Researcher: The target is a DUF982 domain-containing protein from Mesorhizobium.

Target sequence: MEAKKFRTPMVIFGASPIGFVLIETMQQASDFLSVHQLRNDSRAWTDAMKHCSGRGNLDNASVAFLAALKGAGISYDPAIVLY

Starting nanobody, numbered sequentially along the chain: EVQLQASGGGLVQAGGSLRLSCAASGRIPSLFLLAWFRQAPGKEREFVTAILWSSGRTSYTDSVKGRFTISRDNAKNTVYLEMNSLKPEDTAVYYCATGRVLSDENSLRESYYDYWGQGTQVTVSS

Modeller: All structures and outcomes here are computed predictions, untested by experiment.

Researcher: How does the binder fare with I51L in CDR2, plus S103E and L108M in CDR3?

Modeller: It shows a predicted loss, so the starting design remains the current lead. Originally, S103 hydrogen-bonds to target Q28, L108 rests against target S16 and P17, and I51 makes no consistent contact. The mutant cannot be placed reliably on the target, and no single replacement can be blamed.

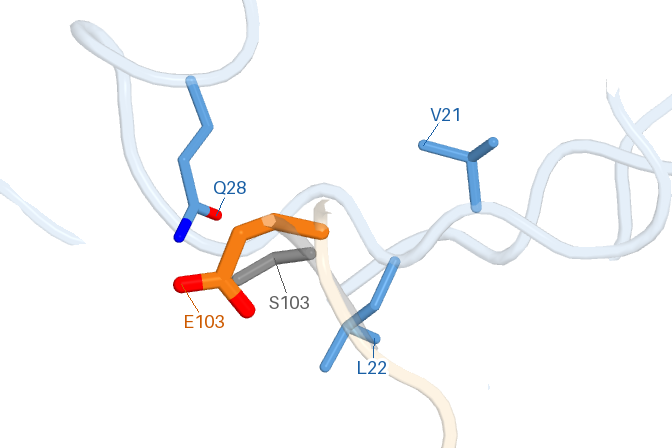
Binder S103E beside target V21, L22 and Q28, with the old side chain gray, the new one orange and target residues blue. Throughout, dashed lines are the polar contacts of just the one model drawn; the discussion ignores those that don't recur across predictions.

Researcher: What about L102R and D104T, both in CDR3?

Modeller: This mutant is superior by the score and becomes the current lead. Position 102 keeps its backbone hydrogen bond to target L22, while T104 grazes target F20 and V21, where aspartate had no lasting contact. Binder S30 also gains packing against target V81 and a hydrogen bond to the backbone of target L82. Removing a negative charge beside hydrophobic residues may help, though neither replacement is isolated.

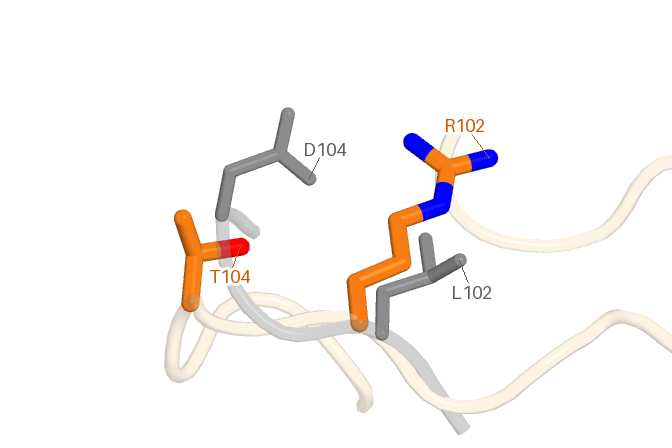
Binder L102R and D104T, with no target residue near enough to draw.

Researcher: What does R57W do in CDR2?

Modeller: It brings a large predicted loss and is dropped. R57 lies against target F13 and F20 and forms a salt bridge with target D77, whereas the tryptophan mutant has no dependable binding arrangement. Arginine probably suits this spot because its long chain can meet the aromatic rings while its charged tip pairs with the acid.

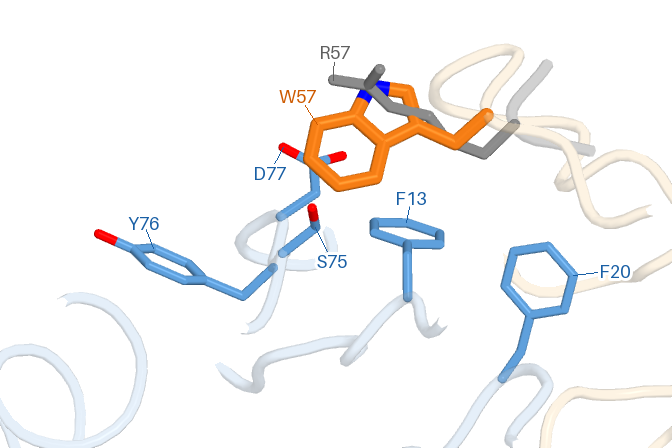
Binder R57W with target F13, F20, S75, Y76 and D77.

Researcher: And L108Y in CDR3?

Modeller: The mutant is predicted to bind more tightly, and Y108 is carried forward. Leucine only brushes target S16, and tyrosine only brushes the neighbouring P17 in the same target loop. Aromatic rings often sit well against proline, but such light contact does not clearly explain the gain.

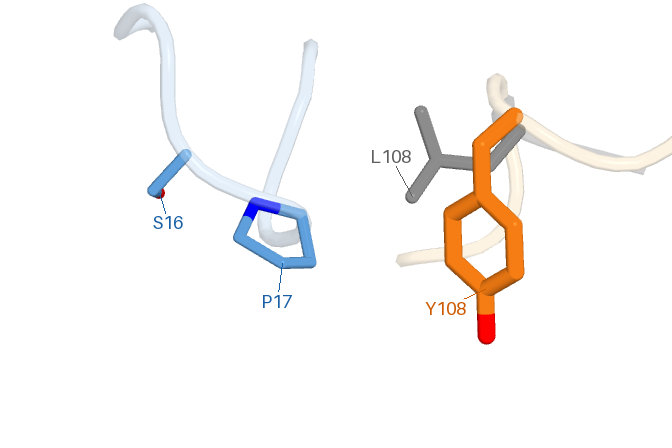
Binder L108Y with target S16 and P17.

Researcher: Suppose CDR3 takes E105T, N106G and Y112R together.

Modeller: That gives a predicted gain, and all three enter the current lead. E105 contacts target I18, V21, F32 and H36, hydrogen-bonding to the histidine; T105 keeps only V21. G106 lightly meets target P17, where asparagine had no steady partner, and R112 gives up tyrosine's faint contact with target F20. Binder V101 gains packing against target V21. The loop may settle better along this strand, but the contacts alone do not account for the improvement.

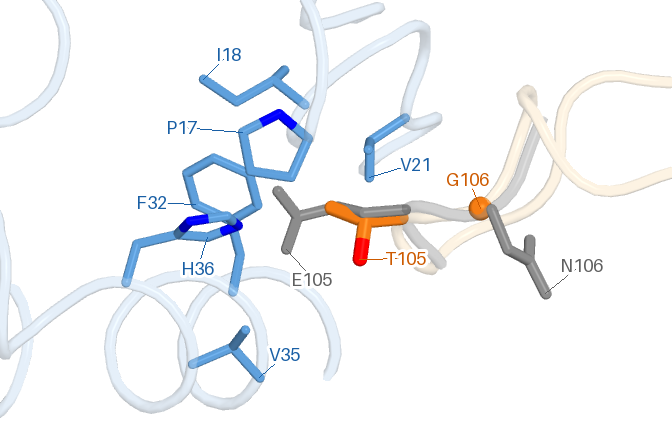
Binder E105T and N106G with target P17, I18, V21, F32, V35 and H36.

Researcher: How does E110P in CDR3 compare?

Modeller: It is about level by the score, so E110 stays. Neither glutamate nor proline engages the target consistently here. The position seems to tolerate both losing its charge and having a stiffer backbone.

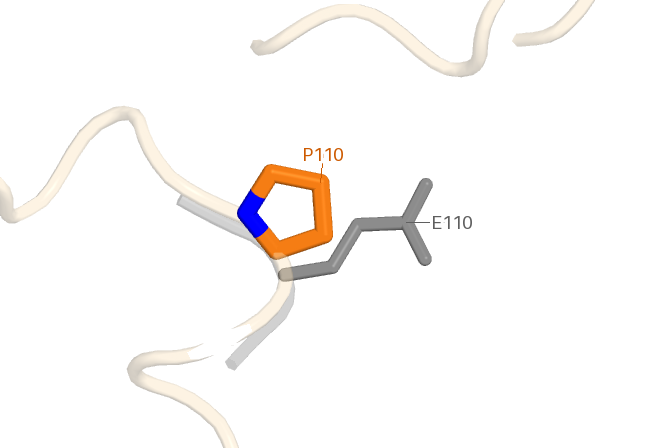
Binder E110P, with no target residue close enough to show.

Researcher: What happens with S54I and R57M in CDR2?

Modeller: Binding is predicted to be much weaker, and neither is kept. I54 packs against target I80, which serine only skims. M57 still touches target F13 and D77 but loses the salt bridge and the contact with target F20. The missing charge is a plausible cause, although extra bulk at 54 could also contribute.

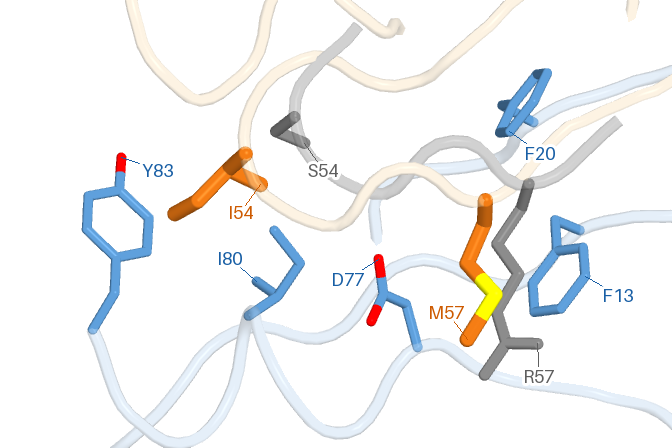
Binder R57M and S54I with target F13, F20, D77, I80 and Y83.

Researcher: And S59G in CDR2 with G106S in CDR3?

Modeller: The pair is far inferior by the score and is set aside. S59 hydrogen-bonds to the backbone of target G14 and sits against target F20; glycine loses the bond and hardly reaches the ring. S106 loses glycine's light touch on target P17. I suspect the missing hydroxyl at 59, but the two effects cannot be separated.

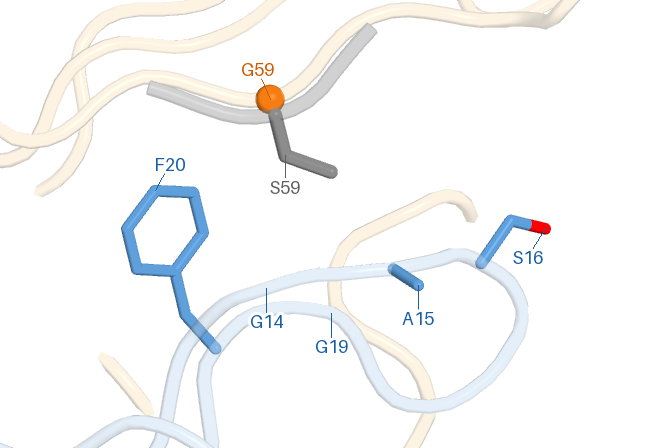
Binder S59G with target G14, A15, S16, G19 and F20.

Researcher: What comes of L31V in CDR1, with S103A and T104S in CDR3?

Modeller: The prediction is essentially unchanged, and the current lead stands. V31 settles against target V81, replacing leucine's glancing contacts with target V11, L22, A79 and I80. A103 still meets target Q28, S104 still grazes target F20 and V21, and binder R100 gains a salt bridge to target E24. These smaller side chains appear acceptable together, though the added contacts bring no net benefit.

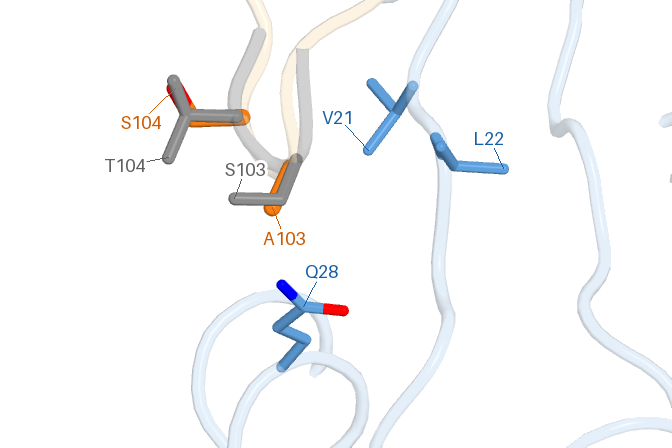
Binder S103A and T104S with target V21, L22 and Q28.

Researcher: How about T104G, G106D and Y108N, all in CDR3?

Modeller: They produce a large predicted loss and are discarded. In place of light contacts, G104 forms a backbone hydrogen bond with target L22 and N108 bonds to the backbone of target P17. D106 skims target G19, F20 and V21 instead of P17. Elsewhere, binder A50 gains target F20, binder S103 trades target Q28 for a hydrogen bond to target E24, and binder L52 loses target V11. The interface may shift unfavorably despite the new bonds, perhaps because aspartate lies beside a hydrophobic patch.

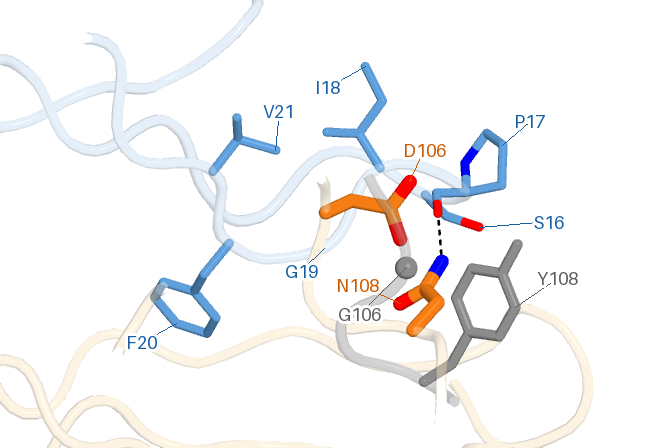
Binder Y108N and G106D with target S16, P17, I18, G19, F20 and V21.

Researcher: What is the effect of F32Y in the binder's CDR1?

Modeller: There is no appreciable predicted change, so phenylalanine remains. Neither ring makes sustained contact with the target, and the added hydroxyl apparently finds no partner there.

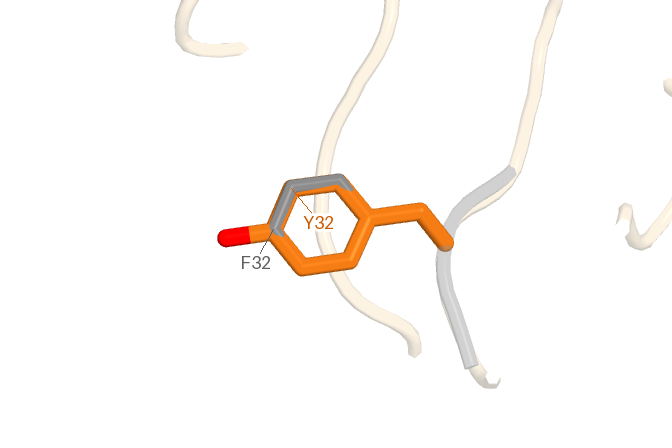
Binder F32Y, with no target residue within drawing range.

Researcher: Take R27L in CDR1, R57M in CDR2 and R102Y in CDR3.

Modeller: This mutant is predicted to bind far more weakly and is not adopted. M57 again loses target F20 and the salt bridge to target D77. L27 loses arginine's faint contacts with target L82 and Y83, while Y102 preserves the backbone bond to target L22. Binder S107 gains packing against target F20, but binder S30 loses its hold on target L82. Changes around either CDR1 or CDR2 could explain the loss.

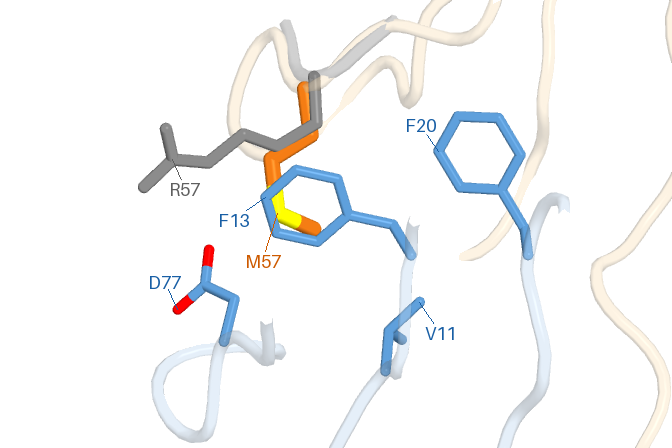
Binder R57M with target V11, F13, F20 and D77.

Researcher: What about R57Y in CDR2 with S103M in CDR3?

Modeller: The predicted loss is large, leaving the current lead in place. No trustworthy complex emerges, so the new contacts are unknown. Tyrosine cannot reproduce arginine's salt bridge to target D77, and methionine adds bulk where serine meets target Q28. Either might be responsible.

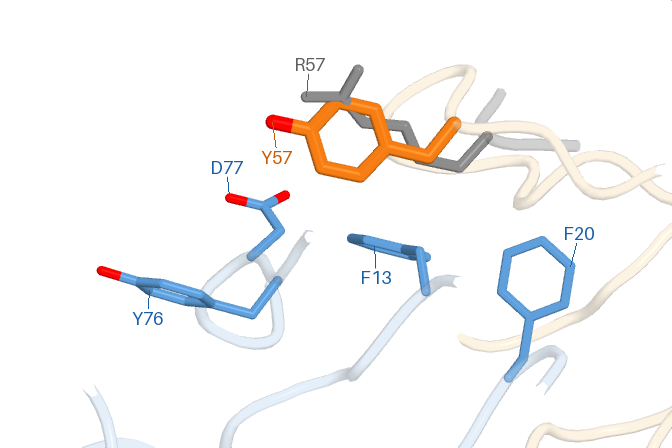
Binder R57Y with target F13, F20, Y76 and D77.

Researcher: And L33Y in CDR1 with R102V in CDR3?

Modeller: By the score this is far inferior, and both are dropped. Y33 lies against target F20 as leucine does, and V102 retains the backbone bond to target L22. The partners are the same, so the contacts leave this result unexplained.

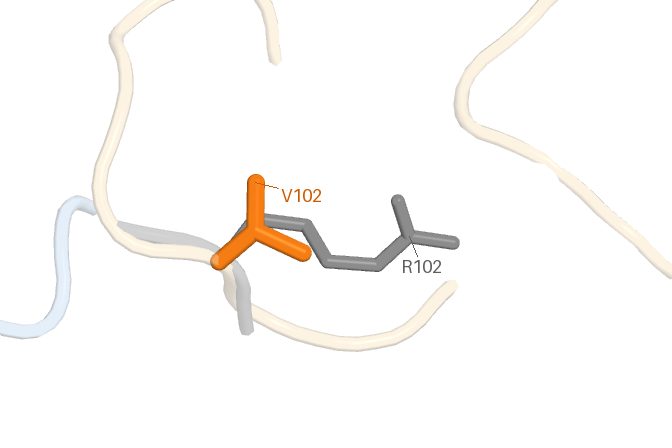
Binder R102V, with no target residue near enough to appear.

Researcher: What does L33F do by itself?

Modeller: It causes a large predicted loss, so L33 is retained. Phenylalanine still meets target F20, which shows that keeping a hydrophobic contact is not enough. A larger, flat ring may fit less well than branched leucine, which would also be consistent with the tyrosine mutant.

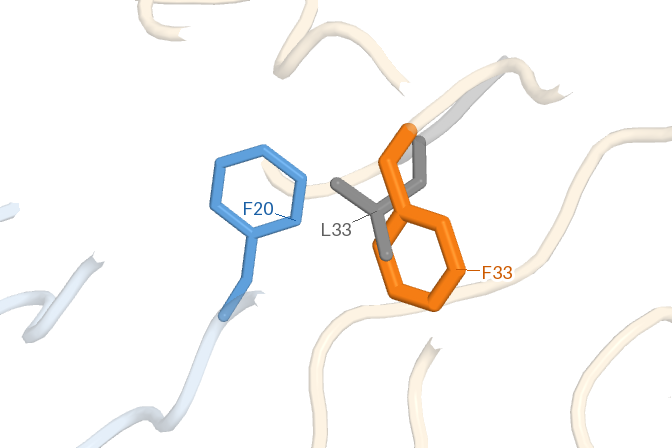
Binder L33F with target F20.

Researcher: How does S54L in CDR2 fare?

Modeller: Much weaker binding is predicted, and serine stays. S54 only just reaches target I80, and the leucine mutant's placement is uncertain. There may be little room for a bulky hydrophobic side chain here, so isoleucine could share the blame in the earlier S54I and R57M mutant.

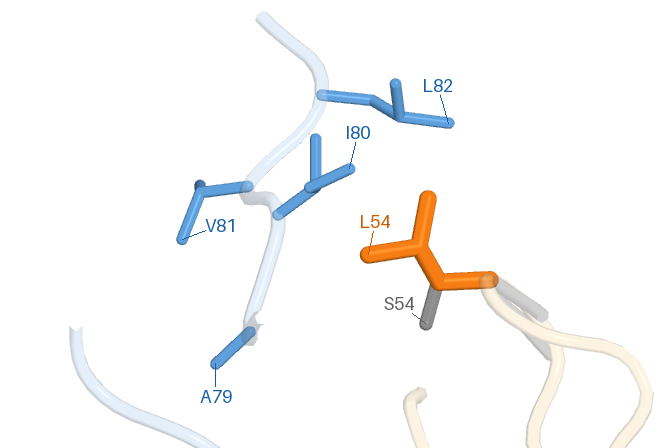
Binder S54L, laid onto the earlier design's pose, with target A79, I80, V81 and L82.

Researcher: Suppose CDR3 carries R102E, T105N and S107P.

Modeller: That mutant is far inferior by the score and is not kept. E102 maintains the backbone bond to target L22. N105 exchanges threonine's packing against target V21 for light contacts from target I18 to V21. P107 rests on target G19 and F20 but loses serine's hydrogen bond to the F20 backbone. Although binder L31 gains target A79, binder R57 loses packing against target D77 and binder S59 loses its bond to target G14. Proline cannot donate a hydrogen bond and may reshape the loop, but its effect is not isolated.

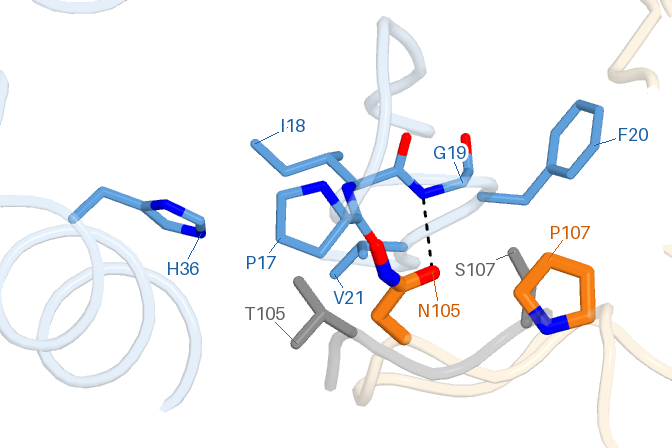
Binder T105N and S107P with target P17, I18, G19, F20, V21 and H36.

Researcher: What follows from L31Y in CDR1, R57N in CDR2 and S103R in CDR3?

Modeller: A large predicted loss follows, and the current lead is unchanged. The mutant has no reliable placement from which to read contacts. Short, neutral asparagine cannot replace the salt bridge to target D77. The larger residues at 31, near target A79 and I80, and at 103, beside target Q28, may add to the cost.

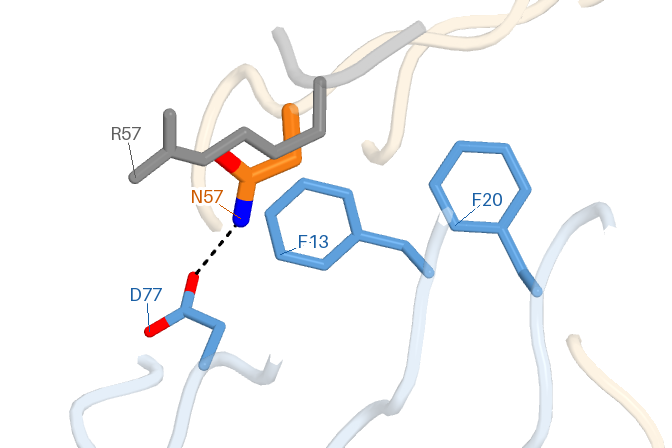
Binder R57N with target F13, F20 and D77.

Researcher: And L33G in CDR1?

Modeller: It is predicted to bind much more weakly and is rejected. Glycine removes the side chain that rests against target F20, and no convincing complex is modelled. Together with the aromatic replacements, this suggests that position 33 needs something close to leucine's size and shape.

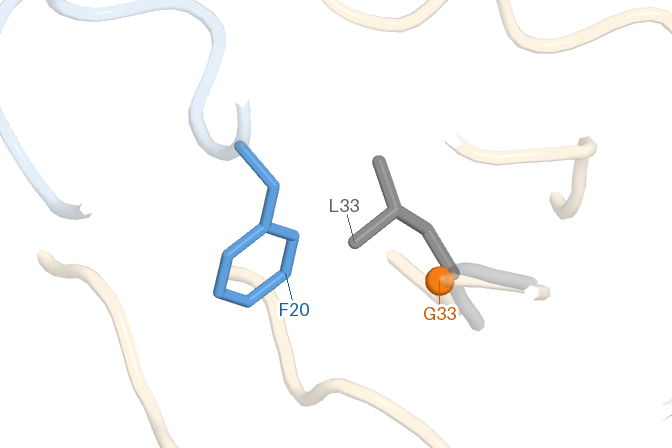
Binder L33G with target F20.

Researcher: Which design is best overall?

Modeller: The current lead, carrying L102R, D104T, E105T, N106G, L108Y and Y112R. It is far superior to the start by the score, with moderate confidence in its predicted interface.

Final sequence: EVQLQASGGGLVQAGGSLRLSCAASGRIPSLFLLAWFRQAPGKEREFVTAILWSSGRTSYTDSVKGRFTISRDNAKNTVYLEMNSLKPEDTAVYYCATGRVRSTTGSYRESRYDYWGQGTQVTVSS

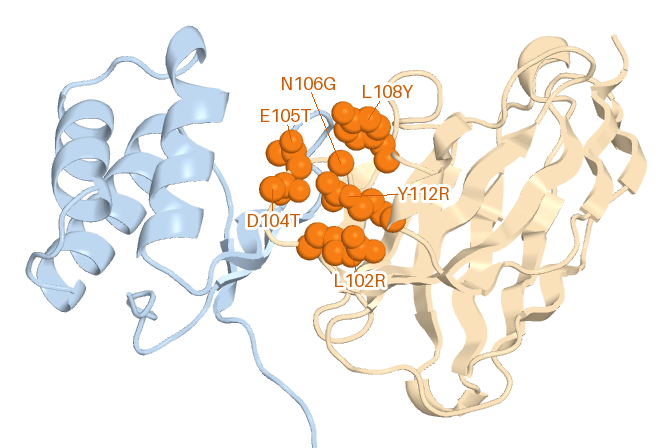
The whole final complex, with the target pale blue, the binder pale orange and side chains that differ from the start as orange spheres.

Researcher: What does this target want from a binder?

Modeller: The predictions favor a close fit around target F20, supplied by binder L33, L52, R57, S59 and V101. They prefer leucine at 33 to a ring or glycine, and arginine at 57 for its packing and salt bridge to target D77. Every mutant lacking that arginine fares far worse, although only R57W changes it alone.

The favored design also hydrogen-bonds to the target's backbone: binder serines 30, 59 and 107 reach target L82, G14 and F20, respectively, and the main chain at 102 pairs with target L22 with every side chain whose contacts can be read.

The predicted gains all come from CDR3: tyrosine at 108 alone, and combinations that include small, neutral residues at 104 to 106. The predictions argue against bulky hydrophobic residues at 54 and, less directly, against long side chains at 103 or removing the hydroxyls at 59 and 107. They favor preserving the fit around target F20 and D77 over simply adding contacts.